# Mutational variants of a minibinder against an Ignisphaera aggregans endonuclease

Target, an endonuclease from Ignisphaera aggregans: MLYSESVIIERLTKKLLALGYDVYSNFKYMGLEFDVMAIEPSKELQRPLVHIFEVKVRAKSRIIDQIEKRLELADYLYVVVPYRLYPWILKKINNLVGVVIYKNDELFVFKTPIFIGNGHRLLTQITSR

Starting design, a 90-residue minibinder: MEPYKRAVKAENGKYIIEFDDEGETIKLEMTYKEFKELVKTLERALKNVEKQGVEDVIKDLKELIEEAKKLVEEAKKEHGGEDAEEEAEQ

Here is the predicted structure of the unmutated complex.
Amino acid sequence: MLYSESVIIERLTKKLLALGYDVYSNFKYMGLEFDVMAIEPSKELQRPLVHIFEVKVRAKSRIIDQIEKRLELADYLYVVVPYRLYPWILKKINNLVGVVIYKNDELFVFKTPIFIGNGHRLLTQITSR
Amino acid sequence: MEPYKRAVKAENGKYIIEFDDEGETIKLEMTYKEFKELVKTLERALKNVEKQGVEDVIKDLKELIEEAKKLVEEAKKEHGGEDAEEEAEQ
């Protein structure tokens, strides 16, 4: 079965929309591209919460650097990978970052993320256009 | 769906997981400490997957965890006897 980044992005977007999130795919900001960004209202922080999902379909060492740049812009950060990569991503990923697995056109959470709290940096740039 | 094939082994004081990524063999080498932490991470992932009810993933994770725990326990047995003697000196 051929897995493409766009197929996973489309499935993830549909799932997040069904859960009630505002969703932006292939969003560009300051030289970075975000595969999926989901915005969740939160009264506790008196601002929306920013969820960023990065889709990786091959085991490449550059994932660590890409993740670190996004930690500075998210409240919650996730990496989404095909099932065959789960040992690699679980070994490589920062402790704060969630892991979502794609298998048989379904998405499963292997690791829940820990709140980072940096989403205000991205929201300010969006709202101040 | 082809069976997910991976190898888990201990060699020369390192712990290794090997798997295929589109025809290329990926080799994850780690220390004993890193391997123990990965086992804990896999156990947490198993709990999350069990809540979602994906039986083939549950089975695969249980098998990997069992294989990995055997290697961890063998390392403890090699050191536990000597550690027990050190404690007995008191």

The site spans a helical stretch of the target, Y83 to K91, and strand residues K103 and F108 to F110. The binder's N-terminal loop and strands 2 and 3 face the helical stretch, while its helices 1 and 2 bridge both regions. All structures and changes in binding described here are computed, not measured. Each variant is made from, and compared with, the best design so far, called the incumbent.

## 1. I17R+L42Y

I17R+L42Y is predicted to compromise affinity for the target. On strand 2, R17 adds a hydrogen bond to target Y86, and on helix 1, Y42 extends the leucine's contact with Y86 to target L90. Binder D60, however, loses its hold on target Y83, so the larger side chains may disturb helix 2. The starting design remains the incumbent.

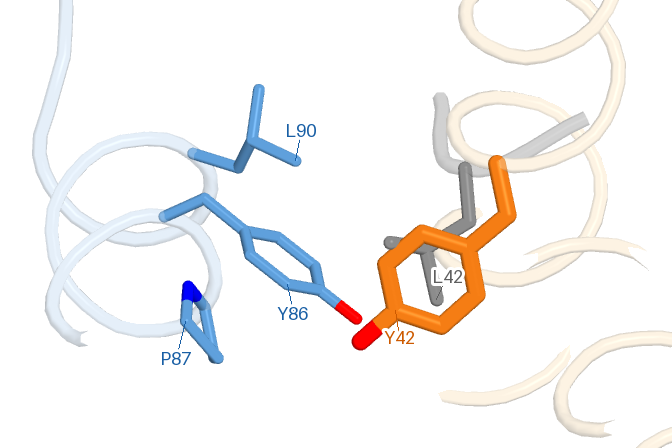
L42Y near target Y86, P87 and L90, with the old side chain gray, the new one orange and target residues blue. Only one of the repeated predictions is pictured each time, with dashes for its possible hydrogen bonds; the text counts only contacts that most of the models share.

## 2. Y4F+L38F+R44E

The predicted effect of Y4F+L38F+R44E on binding is an improvement. Loop residue F4 gives up the tyrosine's hydrogen bond to the target R84 backbone but reaches target P87. On helix 1, F38 also reaches P87 while retaining target L90 and K91, and position 44 stays peripheral. Aromatic rings pack well against proline, which may explain the gain, although no mutation is isolated. This variant becomes the incumbent.

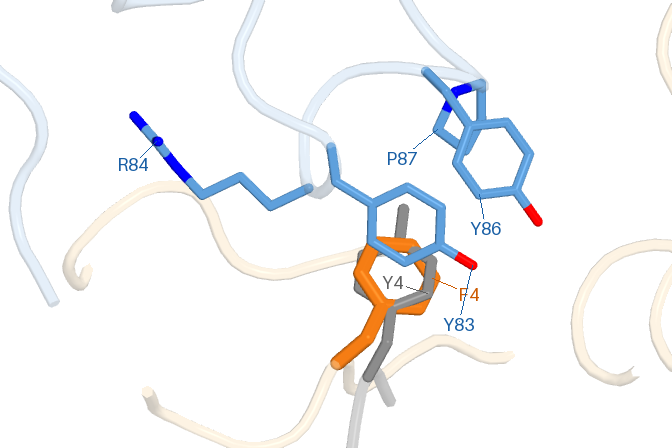
Y4F beside target Y83, R84, Y86 and P87.

## 3. D56Y+L61W

D56Y+L61W leaves a much weaker binder in the prediction. Both positions lie on helix 2. Y56 trades a salt bridge with target K103 for contact with target F108. W61 meets the same target residues as the leucine, Y86 and F110, and may be too bulky for the space between them.

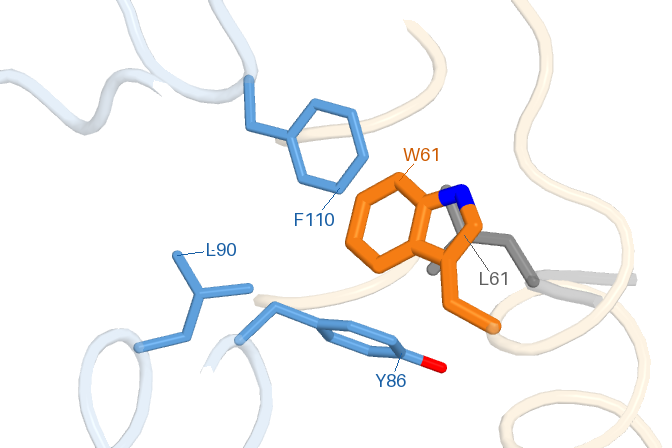
L61W beside target Y86, L90 and F110.

## 4. E2L+F38Q+V57M

With E2L+F38Q+V57M, the binder is expected to grip the target far worse. Loop residue L2 only grazes target Y86. Q38 forms a hydrogen bond to the target P87 backbone but loses target K91, and the bond may be poor compensation for a hydrophobic ring. On helix 2, M57 shifts from target K103 to F108, and the salt bridge from binder D56 disappears.

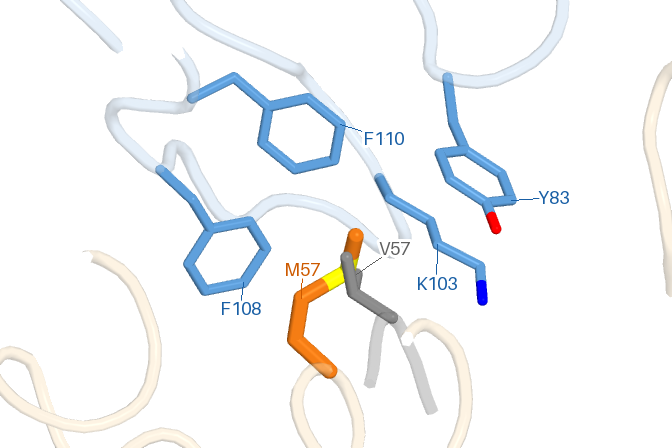
V57M near target Y83, K103, F108 and F110, with the old binder laid onto the new pose.

## 5. E2F+V57E

Predicted binding with E2F+V57E holds. Position 2 has no stable contact before or after. E57 exchanges the valine's packing against target Y83, K103 and F110 for F108 alone, and binder D56 and D60 lose their polar links to K103 and Y83. The contacts do not explain this tolerance, and the incumbent stays.

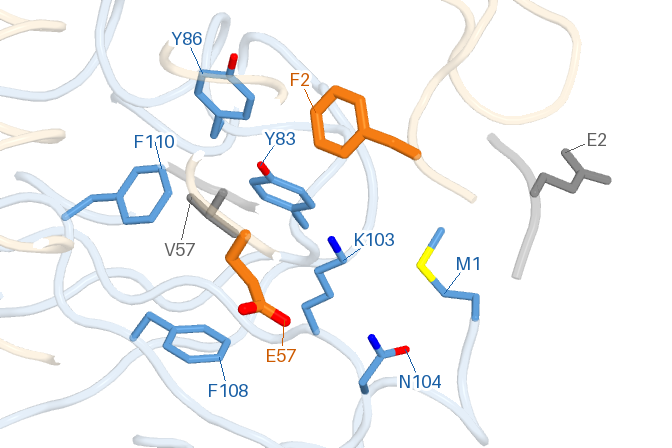
V57E and E2F with target M1, Y83, Y86, K103, N104, F108 and F110.

## 6. E22D+F38A+N48Y

The computed verdict on E22D+F38A+N48Y is greatly reduced binding. The shorter loop residue D22 loses salt bridges to target R58 and R84. On helix 1, Y48 leaves target F110 and its backbone for T112, while A38 no longer reaches target P87, L90 or K91. Uncovering that largely nonpolar patch is a plausible cost.

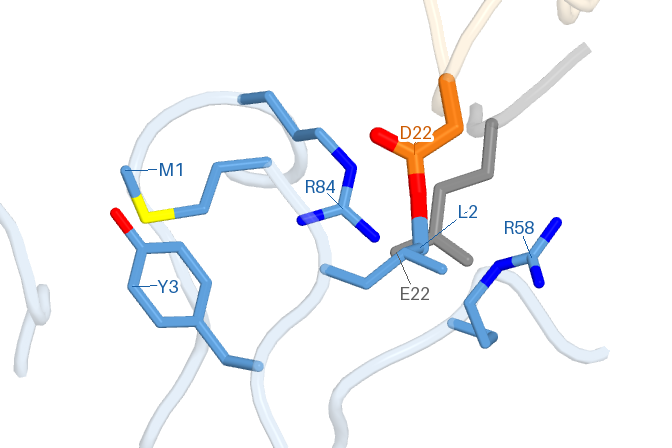
E22D with target M1, L2, Y3, R58 and R84.

## 7. V54W+L61Q

V54W+L61Q is predicted to compromise affinity severely. W54, in the loop between the helices, keeps target F108 and adds L107. Q61 still lies against target Y86 and F110 and gains hydrogen bonds to Y83 and Y86. These may not repay the cost of stripping water from an amide among aromatic rings, though the bulky tryptophan could also contribute.

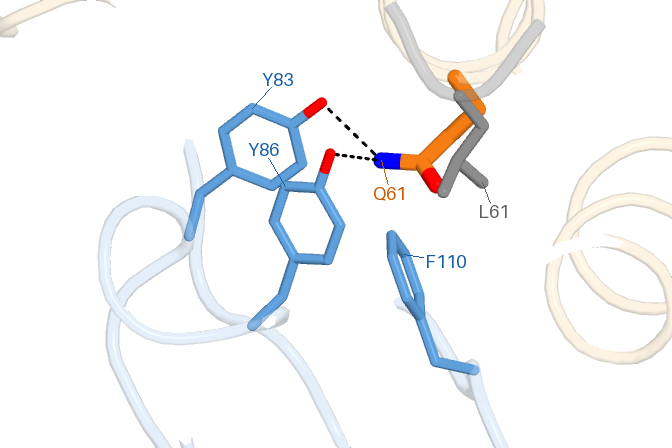
L61Q beside target Y83, Y86 and F110.

## 8. I26L+L28N+V57F

The modelled effect of I26L+L28N+V57F on binding is a large reduction. On strand 3, position 26 remains marginal, while N28 replaces the leucine's packing on target P87 and W88 with a hydrogen bond to the P87 backbone and contact with K91. F57 adds target Y86 and F108 but loses K103. Lost hydrophobic cover at 28 or crowding at 57 could be responsible.

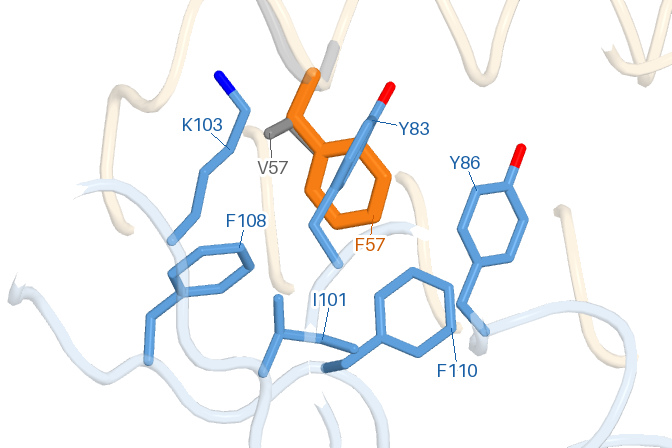
V57F with target Y83, Y86, I101, K103, F108 and F110.

## 9. E22D+N48M+Q52Y

E22D+N48M+Q52Y leaves a binder predicted to be about as good as the incumbent, which is retained. D22 again loses its salt bridges. Both helix 1 mutations remove hydrogen bonds to the target backbone, at F110 and V109, and Y52 scarcely reaches the target. M48 lies along target V109, F110 and T112, perhaps compensating with nonpolar contact.

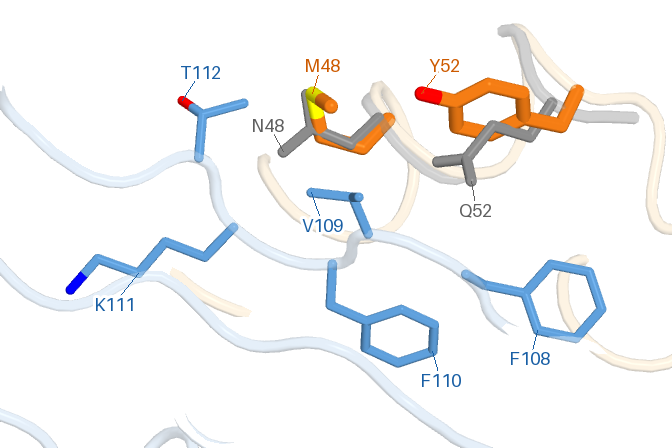
N48M and Q52Y along target F108, V109, F110, K111 and T112.

## 10. F19I+Q52L

With F19I+Q52L, the binder is expected to grip the target about as well as before. On strand 2, I19 keeps target L85 and P87 but loses W88. L52 keeps target F108 while giving up V109 and its backbone hydrogen bond. Aliphatic side chains appear adequate at both positions, but the incumbent is unchanged.

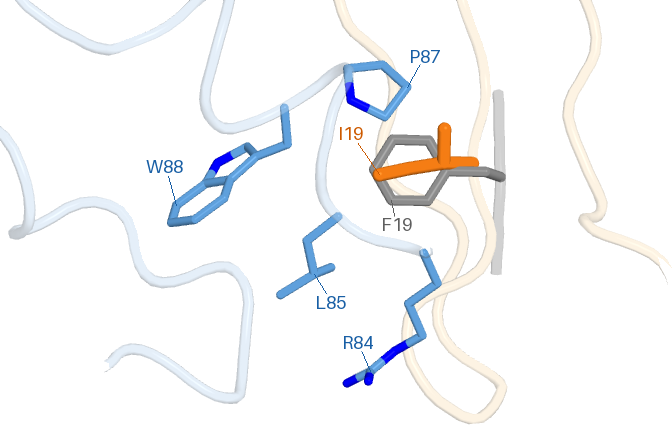
F19I beside target R84, L85, P87 and W88.

## 11. E44Y+L61F

Predicted binding with E44Y+L61F worsens sharply. Y44 turns a peripheral helix 1 position into one that contacts target K111 and forms a hydrogen bond to T112. F61 adds target L90 to Y86 and F110. The added contacts do not explain the loss, but the earlier replacements of L61 suggest that this space suits leucine's shape.

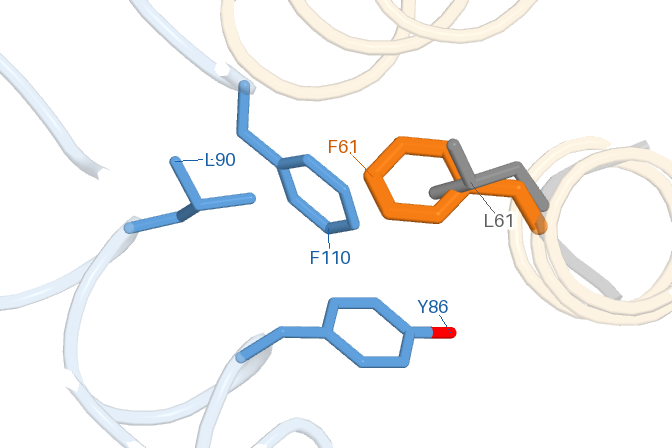
L61F beside target Y86, L90 and F110.

## 12. D20Q+E22D+N48S

The computed verdict on D20Q+E22D+N48S is essentially unchanged binding, so the incumbent stands. Position 20, on strand 2, only brushes target R84 in either form. S48 moves the hydrogen bond from the backbone of target F110 to that of V109. D22 again forfeits its salt bridges without net cost, which argues against it as the main cause of the loss in variant 6.

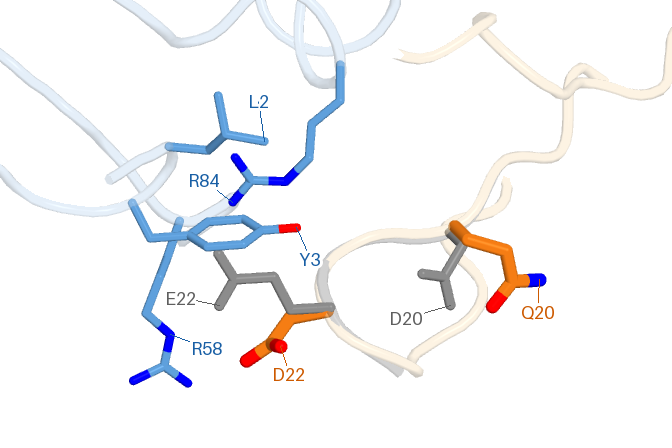
E22D and D20Q with target L2, Y3, R58 and R84.

## 13. M1L+L42V

M1L+L42V is predicted to spare affinity and does not displace the incumbent. The binder's first residue has no stable target contact in either form. V42, like the incumbent's leucine, sits at the fringe of target Y86 and L90, so a smaller aliphatic residue probably sacrifices little, although a few nearby contacts lapse.

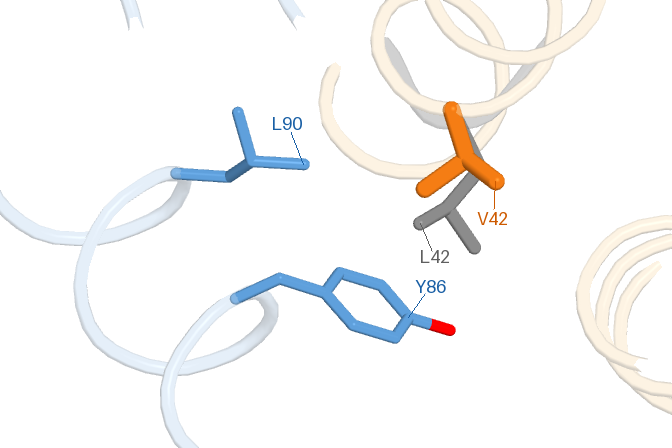
L42V near target Y86 and L90.

## 14. E22S+L28E

The predicted effect of E22S+L28E on binding is a reduction. S22 replaces the salt bridges with a hydrogen bond to target R84. E28 keeps target W88 and gains a salt bridge to K92, but loses P87. Since the salt bridges at 22 appear dispensable, a charge in place of the hydrophobic L28 is the likelier cause.

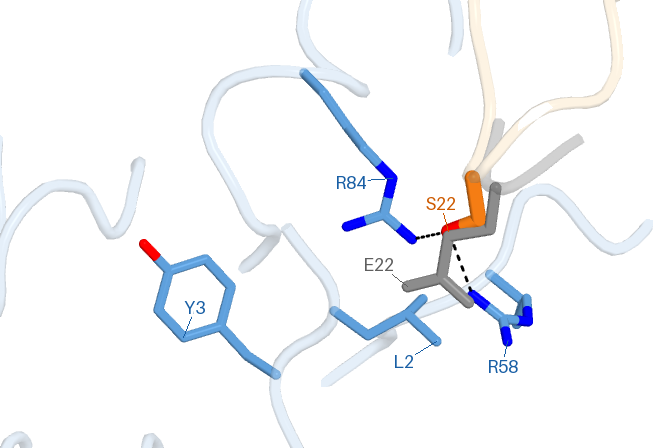
E22S with target L2, Y3, R58 and R84.

## 15. D21R+V49M+Q52M

D21R+V49M+Q52M leaves a weaker binder in the prediction. On strand 2, R21 contacts target A59 and L85 but loses the salt bridge to R84, bringing like charges together. On helix 1, M49 adds target F108 to F110, and M52 keeps only F108. Leucine is tolerated at 52 with the same contact, so suspicion falls on the charge reversal or the longer residue at 49.

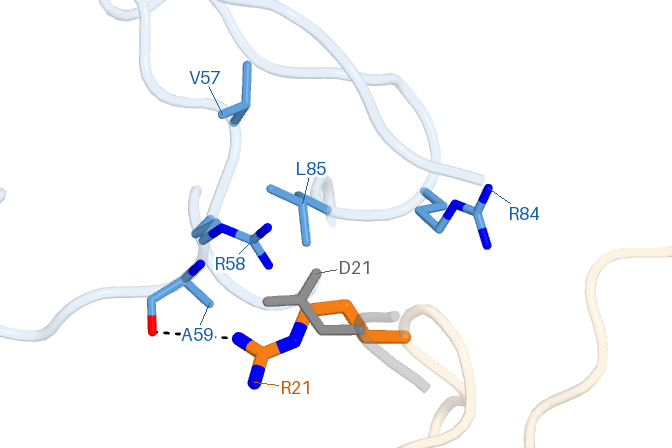
D21R with target V57, R58, A59, R84 and L85.

## 16. E37R+F38Y

With E37R+F38Y, the binder is expected to grip the target better. Position 37, on helix 1, makes no stable contact in either form. Y38 keeps a ring against target L90 and K91 and forms a hydrogen bond to the P87 backbone, while binder P3 settles against target Y83, Y86 and P87. Tyrosine plausibly supplies the bond seen with Q38 without sacrificing aromatic packing, though R37 may contribute. This variant becomes the incumbent.

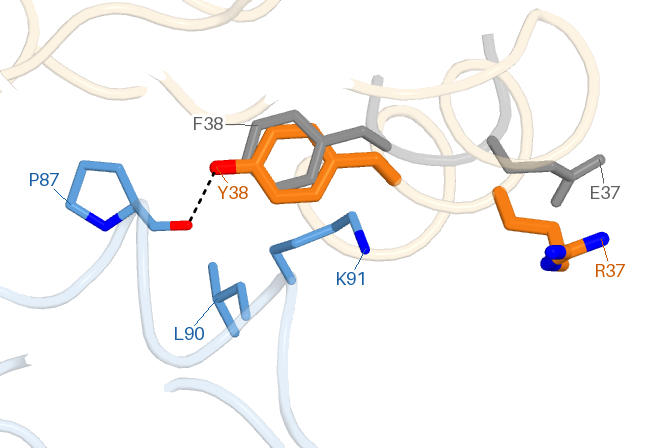
F38Y and E37R near target P87, L90 and K91.

## 17. P3V+D21E+L42Y

Predicted binding with P3V+D21E+L42Y worsens greatly. V3 keeps the proline's contacts with target Y83, R84, Y86 and P87, E21 keeps the salt bridge to R84, and Y42 presses on target Y86 and L90. The contacts offer little explanation. Valine may loosen the N-terminal loop, and Y42, also present in variant 1, may crowd the interface.

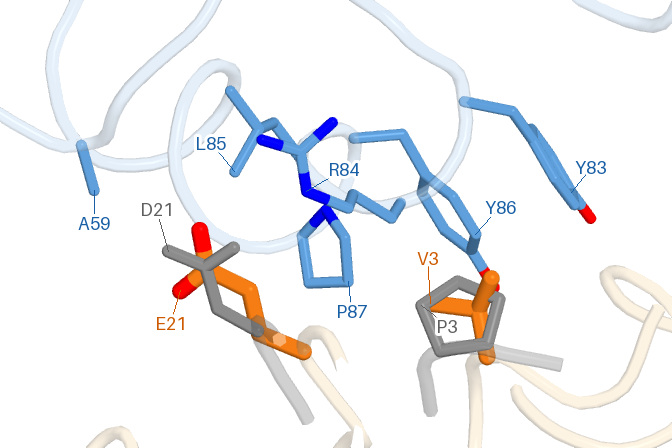
P3V and D21E with target A59, Y83, R84, L85, Y86 and P87.

## 18. M30Y+V54L+D56A

The computed verdict on M30Y+V54L+D56A is much reduced binding. Y30, on strand 3, still meets target K91, and L54 still meets F108. A56 loses the salt bridge to target K103, although variant 5 loses it without net penalty. Binder L61 also parts from target F110 and D60 loses its bond to Y83, suggesting that helix 2 sits less well.

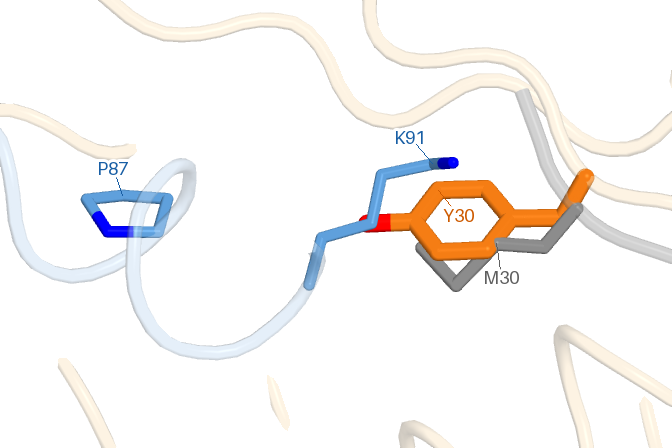
M30Y near target P87 and K91.

## 19. F19N+Q52H

F19N+Q52H is predicted to compromise affinity. N19 forms hydrogen bonds to the backbone of target R84 and W88 but no longer packs against W88, and H52 has no lasting target contact. Given the tolerance of F19I+Q52L, position 19 may need a nonpolar side chain more than an aromatic one.

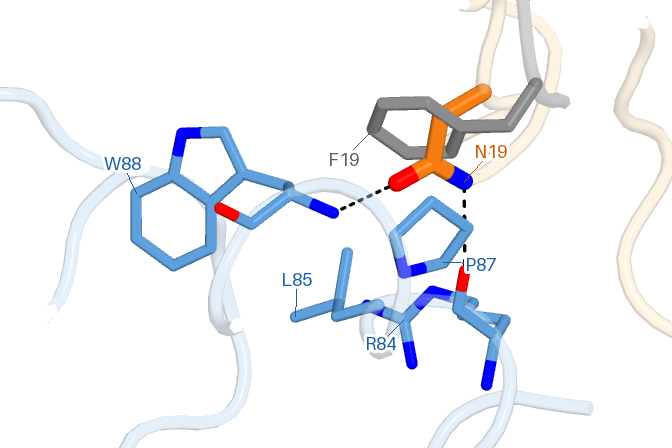
F19N beside target R84, L85, P87 and W88.

## The final design and what the target favors

The best design is variant 16, which carries Y4F+E37R+L38Y+R44E relative to the start. It is predicted to bind far better than the starting design, with a confidently modelled interface.

Final sequence: MEPFKRAVKAENGKYIIEFDDEGETIKLEMTYKEFKRYVKTLEEALKNVEKQGVEDVIKDLKELIEEAKKLVEEAKKEHGGEDAEEEAEQ

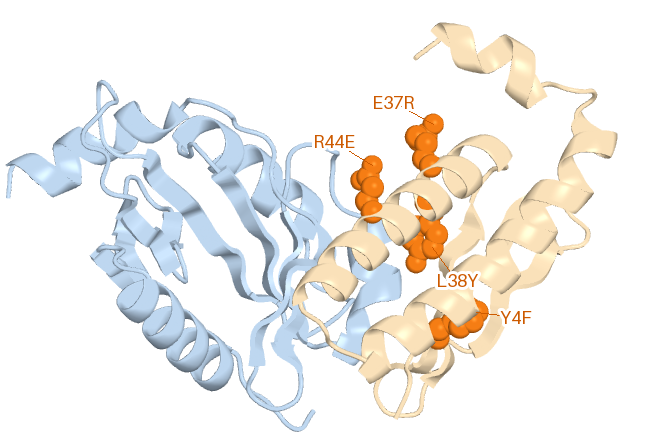
The final complex, with the target pale blue, the binder pale orange and side chains that differ from the start as orange spheres.

The predictions favor hydrophobic cover over target P87, W88, L90 and K91, although mutations are always combined and assignments to single positions remain inferences. Binder position 38 does best with an aromatic ring, especially a tyrosine that also bonds to the P87 backbone. Nonpolar residues at 19 and 28, with proline at 3, complete the cover of the helical stretch.

Against target Y83, Y86, F108 and F110, the predictions favor compact aliphatic side chains: leucine at binder position 61 and valine at 49, 54 and 57, though glutamate is tolerated at 57. The best design also pairs binder D21 with target R84 and D56 with K103, and every variant replacing either aspartate is predicted to bind worse. The polar contacts from binder positions 22, 48 and 52 appear more negotiable.

The predictions disfavor tyrosine at binder position 42, larger hydrophobic residues at 54, 57 and 61, and polar replacements at 19, 28 and 61. New hydrogen bonds and salt bridges accompany several predicted losses, and seem most useful on this target when the hydrophobic packing around them is preserved.